User: The target is ethanolamine-phosphate cytidylyltransferase from the Burkholderia cepacia complex, possibly a single domain of it.

Target sequence: MRLVGYLSDTFDLFHVGHLNILRYAKEHCDYLVVGVATDELIHKTSGMHPVIPFNERLEIVRSVRSVDSAIADATGDWIDAWGVLQFDCLFDRAANVVSSAEKLGAGIAIPDVEVVHLKPLPTTSSASLRDTLESINRLARDVCFDVDPASLAIRRALQ

Starting minibinder: GLSPSEKALEEMADDLLKAAKEAKEKGLSDEETKKEFNKIFKEYAIKIILEGPDEDAQSKYTKLALKFFRGEIDPDEKSLRKYIDEEFGLRR

Predicted complex (target, then binder):
Amino acid sequence: MRLVGYLSDTFDLFHVGHLNILRYAKEHCDYLVVGVATDELIHKTSGMHPVIPFNERLEIVRSVRSVDSAIADATGDWIDAWGVLQFDCLFDRAANVVSSAEKLGAGIAIPDVEVVHLKPLPTTSSASLRDTLESINRLARDVCFDVDPASLAIRRALQ
Amino acid sequence: GLSPSEKALEEMADDLLKAAKEAKEKGLSDEETKKEFNKIFKEYAIKIILEGPDEDAQSKYTKLALKFFRGEIDPDEKSLRKYIDEEFGLRR
């Protein structure tokens, strides 16, 4: 019986860090299923819109040699994905496994799945790029606040 | 005729019913029987969800798998046969 692995991510601004994670995951399973977060899920959980739309992110991930199947992740909850797919391994980038299991409730047994915690490589990442942009945006806001009261009033009105 | 995905659904139903009957004969607990069903669901998830093109078959699989996972169908032959007969039109 094939060892099935599951990994889910936004895969926004796809770069070599994503590719390395997918290659690593495939080395630890026979069949790699990859969830790609929908635009709606990203907006619900982060308040932001992805740079690359869902259909394009999905097509890119499906084209990666290490990926055996790619599917939409509309919930961000691996427990429902497990209920459907019964995968053997979960490749966890953000230690979300415990939080999701705590939300399971109702006396439902924790799925019999091996969790493999992924280590980030020292490469460019989508999170690092977003953090840089957010830092630049916060600095621009602070400078406008300190320098020009009319600009601050306009910015507050637009929030 | 039945499509390949419809045939896979019928085969899965047959395998689940056989496993339920065997689990009762062996005196397995409900939890032990659920583990046997999970093995069967895993095999057919690849054939129906991941590699199958049939959206109707995918929907029927998903509803059944989630109901078992959530404990909404008891892990025995009677309950499984009732669900199959009522909800999916699978003939037994």

Reply: Nothing here is measured in a lab; every structure and outcome is a computed prediction.

User: What does Ile46Val/Leu66Ile do to the binder?

Reply: It ranks far lower than the start, with no reliable bound arrangement. Originally, Ile46 in helix 2 rests against the target's Arg2, and Leu66 in helix 3 against its Gly83 and Val84. Shortening one side chain and moving the other's branch point may spoil the fit, though neither swap is isolated.

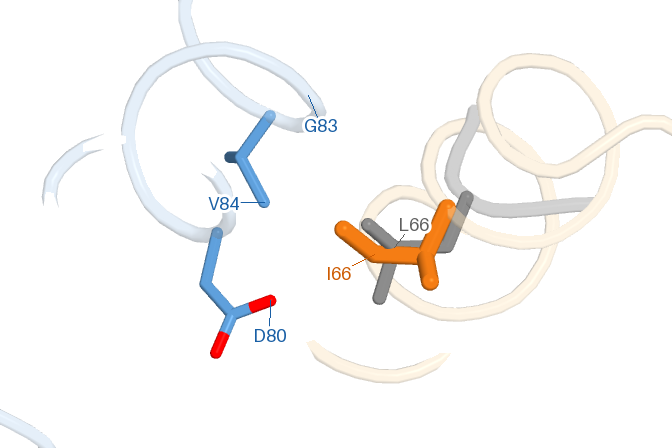
Leu66Ile near the target's Asp80, Gly83 and Val84, with the old side chain gray, the new one orange and target residues blue. The close-ups each come from a single predicted structure, whose polar contacts are dashed; the description keeps to bonds found in a majority of the models.

User: And Lys42Glu?

Reply: The modelled interaction gets far weaker, and the binder has no dependable placement. Lys42, in helix 2, touches the target's Met1, Gln86 and Asp88, hydrogen-bonds to its Arg2 backbone and forms a salt bridge with Asp88. Glutamate probably turns that attraction into repulsion. The start remains the current lead.

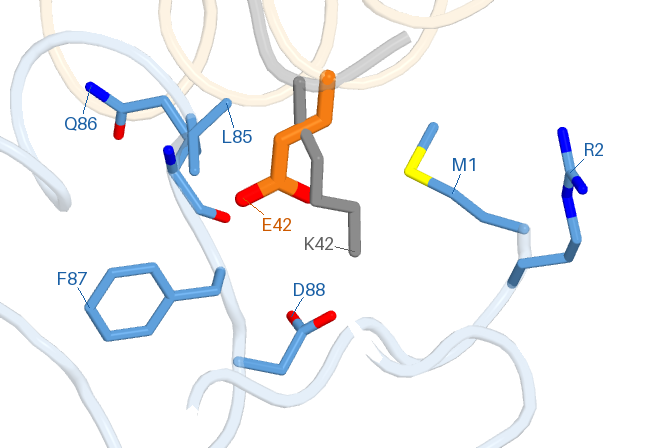
Lys42Glu laid onto the earlier pose, beside the target's Met1, Arg2, Gln86 and Asp88.

User: What about Glu6Gln/Phe69Asn?

Reply: This pair is predicted to improve binding and becomes the current lead. Position 6, in helix 1, has no lasting contact either way. In helix 3, Phe69 lies against the target's Ile79, Trp82 and Gly83, whereas Asn69 keeps Gly83, hydrogen-bonds to its backbone and makes a backbone-to-backbone bond with the target's Ala109. Binder Asn38 also gains a hydrogen bond to target Gln86, while Lys42 loses its bond to target Arg2. A small polar group may suit the exposed backbone here, but the swaps share the credit.

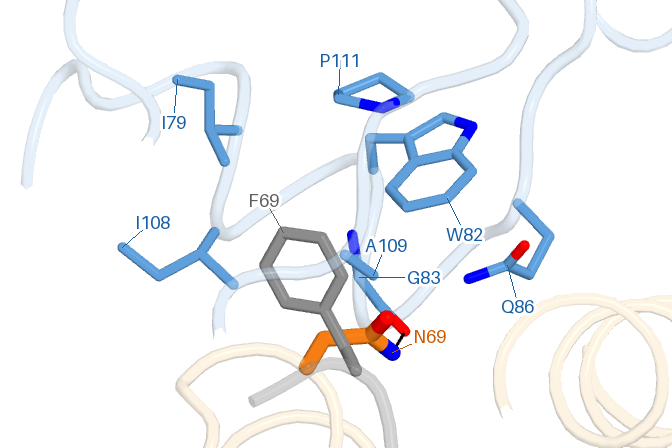
Phe69Asn among the target's Ile79, Trp82, Gly83 and Ala109.

User: How does Lys34Arg/Ile46Leu fare?

Reply: It ranks about level, so the current lead stays. Lys34, in helix 2, hydrogen-bonds to the target's Gly107 backbone, which arginine only grazes. Leu46 settles against the target's Tyr31, where isoleucine merely brushes its Val4, and binder Leu50 loses touch with target Ser69. The gains and losses may cancel.

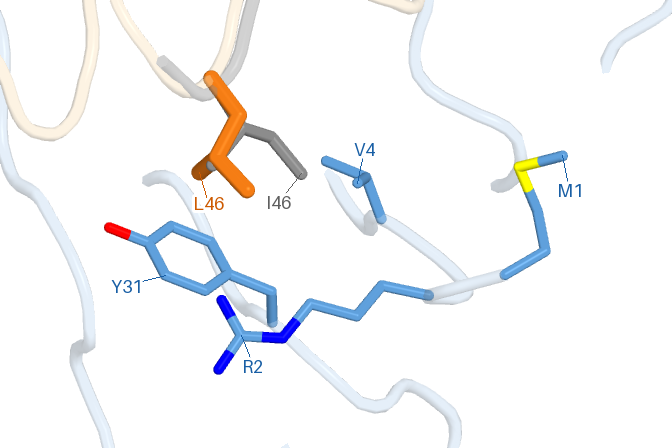
Ile46Leu near the target's Arg2, Val4 and Tyr31.

User: What happens with Leu50Phe?

Reply: The modelled interaction gets stronger, making this the current lead. At the end of helix 2, Leu50 meets the target's Tyr31, Val33, Ser69 and Leu85. Phenylalanine trades Tyr31 for Ile71, and its larger ring probably covers this mostly hydrophobic patch of strands and helix more fully. Elsewhere, binder Asn38 reaches target Trp82, Lys42 bonds to the target's Gln86 backbone, and Thr62 meets its Val84.

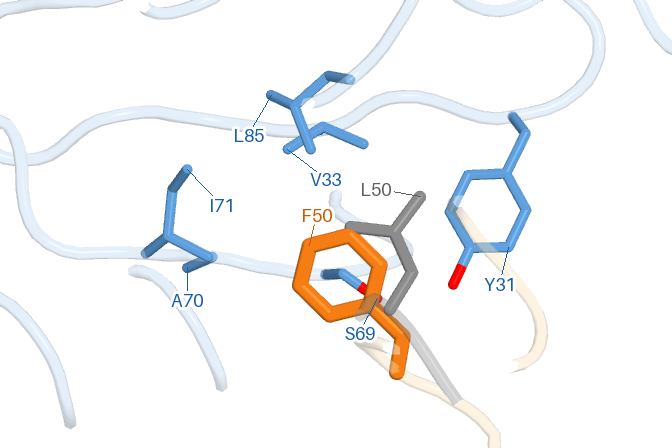
Leu50Phe beside the target's Tyr31, Val33, Ser69, Ile71 and Leu85.

User: And Ala45Gly?

Reply: That is computed to be unfavorable and is dropped. Ala45's methyl group, in helix 2, touches the target's Leu85, while glycine makes no lasting contact. The hydrogen bonds from binder Asn38 and Lys42 to target Gln86 also disappear. Glycine's flexibility may loosen the helix that holds them.

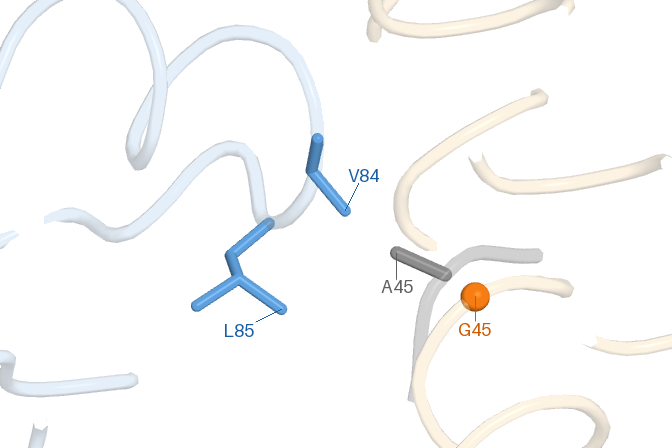
Ala45Gly next to the target's Val84 and Leu85.

User: What does Glu31Lys/Glu43Lys/Ser59Glu do?

Reply: It is predicted to diminish binding sharply and is set aside. Binder Glu31, in helix 2, only skims the target's Ala109, and none of the new residues holds a contact. Binder Phe50 gains target Tyr31, but Ile46 loses it, Ala45 leaves target Leu85, and Lys42 loses its bond to the target's Gln86 backbone. The charge changes may act indirectly; contacts at the swapped sites don't explain the drop.

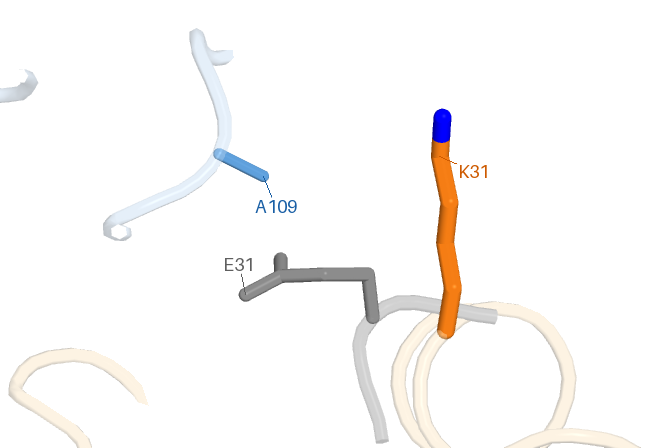
The binder's Glu31Lys near the target's Ala109.

User: What about Lys34Arg/Ile46Leu now that the binder has Phe50?

Reply: The modelled interaction is essentially unchanged, and the pair is not kept. Neither residue at 34 holds on to the target, and both at 46 lie against its Tyr31, though binder Asn38 slips off target Trp82. Position 46 seems to accept either of these equally sized hydrophobic side chains.

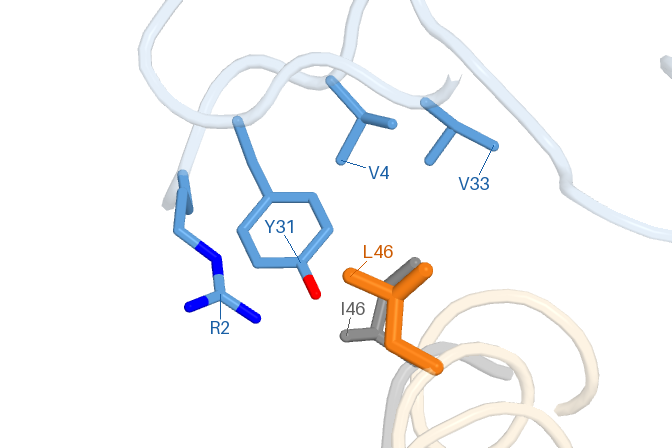
Ile46Leu beside the target's Val4, Tyr31 and Val33.

User: How does Phe50Leu/Thr62Ser do?

Reply: It ranks far below the current lead. Leu50 picks up the target's Tyr31, and its backbone hydrogen-bonds to target Ser69, but it gives up the target's Ile71 and Leu85. Ser62, in helix 3, touches target Val84 as threonine does. Binder Asn38, Lys42 and Ile46 also lose contacts. Losing the ring plausibly matters, given the earlier single swap, though serine may contribute.

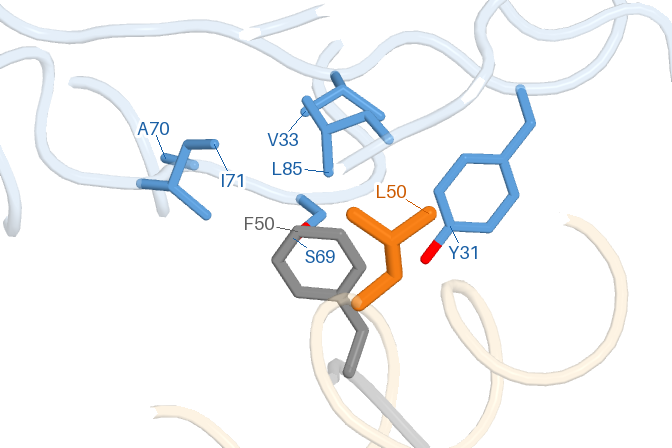
Phe50Leu near the target's Tyr31, Val33, Ser69, Ile71 and Leu85.

User: And Glu43Lys/Ile49Leu/Thr62Met?

Reply: This is predicted to boost binding, and all three swaps enter the current lead. Position 43 stays clear of the target, and 49, also in helix 2, only brushes its Val84 and Leu85 before and after. Met62 grazes the target's Ile71 and Val84, where threonine sits firmly on Val84. Binder Ile46 gains target Val4, while Ala45 eases off target Leu85. These small shifts don't clearly explain the gain. Glu43Lys also appears in an earlier losing set, so its own effect is unknown.

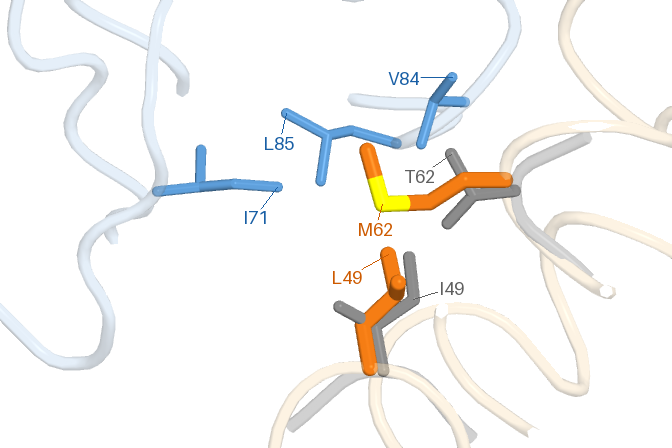
Ile49Leu and Thr62Met near the target's Ile71, Val84 and Leu85.

User: What about Ile46Val/Met62Val/Leu66Arg?

Reply: The modelled interaction gets weaker, so the current lead holds. Val46 keeps the target's Tyr31 but loses its Val4, and Val62 rests on its Val84 without reaching Ile71. Arg66, like leucine, touches target Val84, and it turns the contact with target Asp80 into a salt bridge. Binder Glu51 gains another with target Arg2. The new charge pairs may not make up for the shorter hydrophobic side chains.

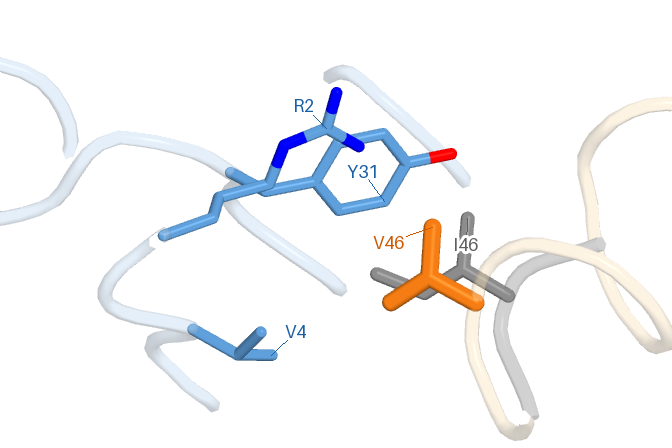
Ile46Val beside the target's Arg2, Val4 and Tyr31.

User: What does Tyr61Glu do?

Reply: It is computed to be highly unfavorable, leaving no trustworthy complex, and is discarded. Tyr61, in helix 3, both leans on the target's Val84 and hydrogen-bonds to its backbone. Glutamate lacks the ring and the hydroxyl donor, and probably puts a charge against a nonpolar surface.

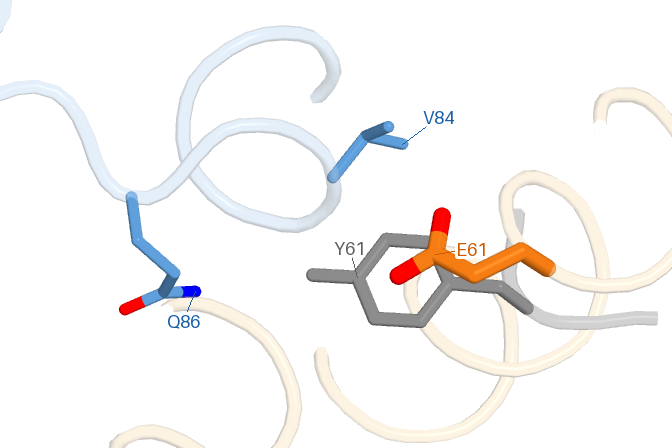
Tyr61Glu near the target's Val84 and Gln86.

User: How about Ala45Ile/Phe50Leu/Met62Thr?

Reply: It ranks lower and is not kept. Ile45 presses on the target's Leu85, which alanine now only brushes, and Thr62 returns to its Val84. Leu50 again gains target Tyr31 at the cost of Ile71 and Leu85. Binder Glu51 bonds to target Tyr31, but Asn38 leaves target Trp82, Phe41 leaves target Gln86, and Lys42 loses its bond to that residue's backbone. This fits a preference for phenylalanine at 50, without isolating it.

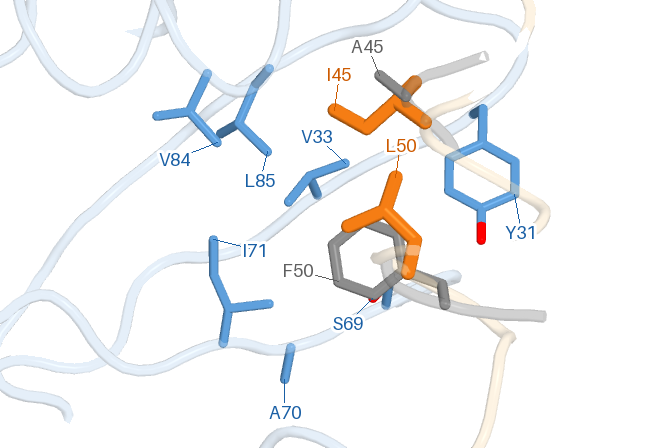
Phe50Leu and Ala45Ile near the target's Val33, Ile71, Val84 and Leu85.

User: And Asn38Gln/Lys42Leu/Ala45Met?

Reply: The set is predicted to impair binding severely, with no credible docked structure. In the current lead, which stays, Asn38 touches the target's Trp82 and hydrogen-bonds to its Gln86, while Lys42 bonds to the Gln86 backbone and pairs with target Asp88. Leucine can make neither of lysine's polar links, and the longer residues at 38 and 45 might crowd this face of helix 2.

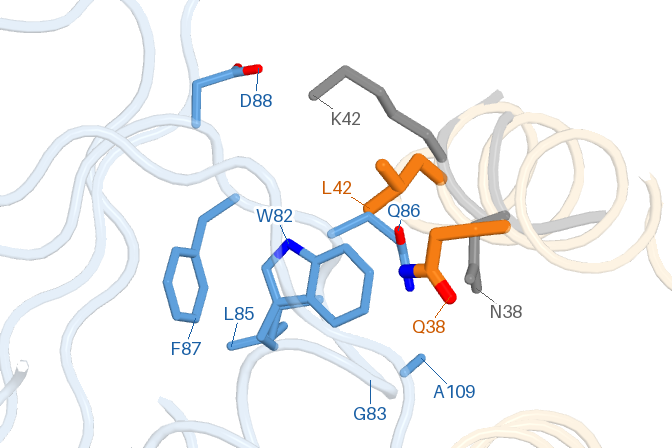
Lys42Leu and Asn38Gln laid onto the earlier pose, near the target's Trp82, Gln86 and Asp88.

User: What happens with Phe50Ile/Tyr61Met/Leu66Met?

Reply: It ranks far lower, and no bound position is convincing. The swaps remove the ring covering the target's Val33, Ser69, Ile71 and Leu85, the tyrosine bonded to its Val84 backbone, and the leucine against its Asp80 and Val84. All three replacements are hydrophobic, suggesting that shape or hydrogen bonding matters too, though the blame can't be divided.

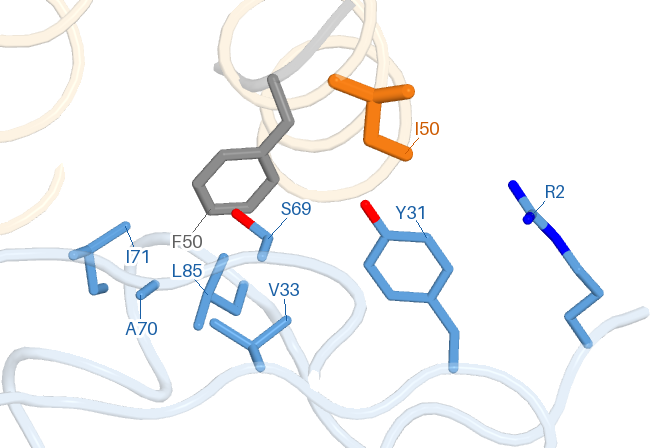
Phe50Ile beside the target's Val33, Ser69, Ile71 and Leu85.

User: Which design comes out best overall?

Reply: The one carrying Glu6Gln/Glu43Lys/Ile49Leu/Leu50Phe/Thr62Met/Phe69Asn ranks far higher than the start and has a confidently predicted interface.

Final sequence: GLSPSQKALEEMADDLLKAAKEAKEKGLSDEETKKEFNKIFKKYAIKILFEGPDEDAQSKYMKLALKFNRGEIDPDEKSLRKYIDEEFGLRR

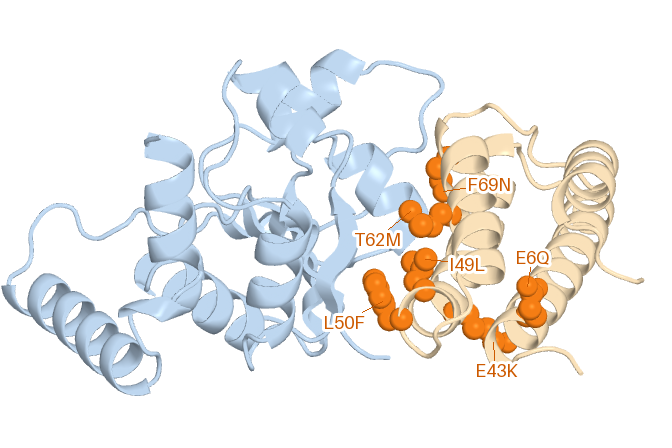
The final complex, with the target pale blue, the binder pale orange and side chains that differ from the start as orange spheres.

User: So what does this target want from a binder?

Reply: The predictions favor two helices gripping the target from Asp80 to Asp88 and the neighboring strands. Single swaps give the clearest support: phenylalanine at binder position 50 over the target's Val33, Ser69, Ile71 and Leu85; tyrosine at 61 for its Val84; positively charged lysine at 42 for its Gln86 and Asp88; and alanine rather than glycine at 45.

With less direct evidence, they favor isoleucine or leucine at 46 against the target's Tyr31, leucine at 66 on its Val84, and small polar asparagines at 38 and 69 for its Gln86 and the backbone of its Gly83. Binder Phe41 on target Gln86 and the salt bridge from binder Arg70 to target Asp80 complete the modelled interface, but no round varies them.

The predictions argue against glutamate at 42 or 61, glycine at 45 and a smaller aliphatic residue at 50. Valine at 46 also merits caution, since both sets containing it rank lower.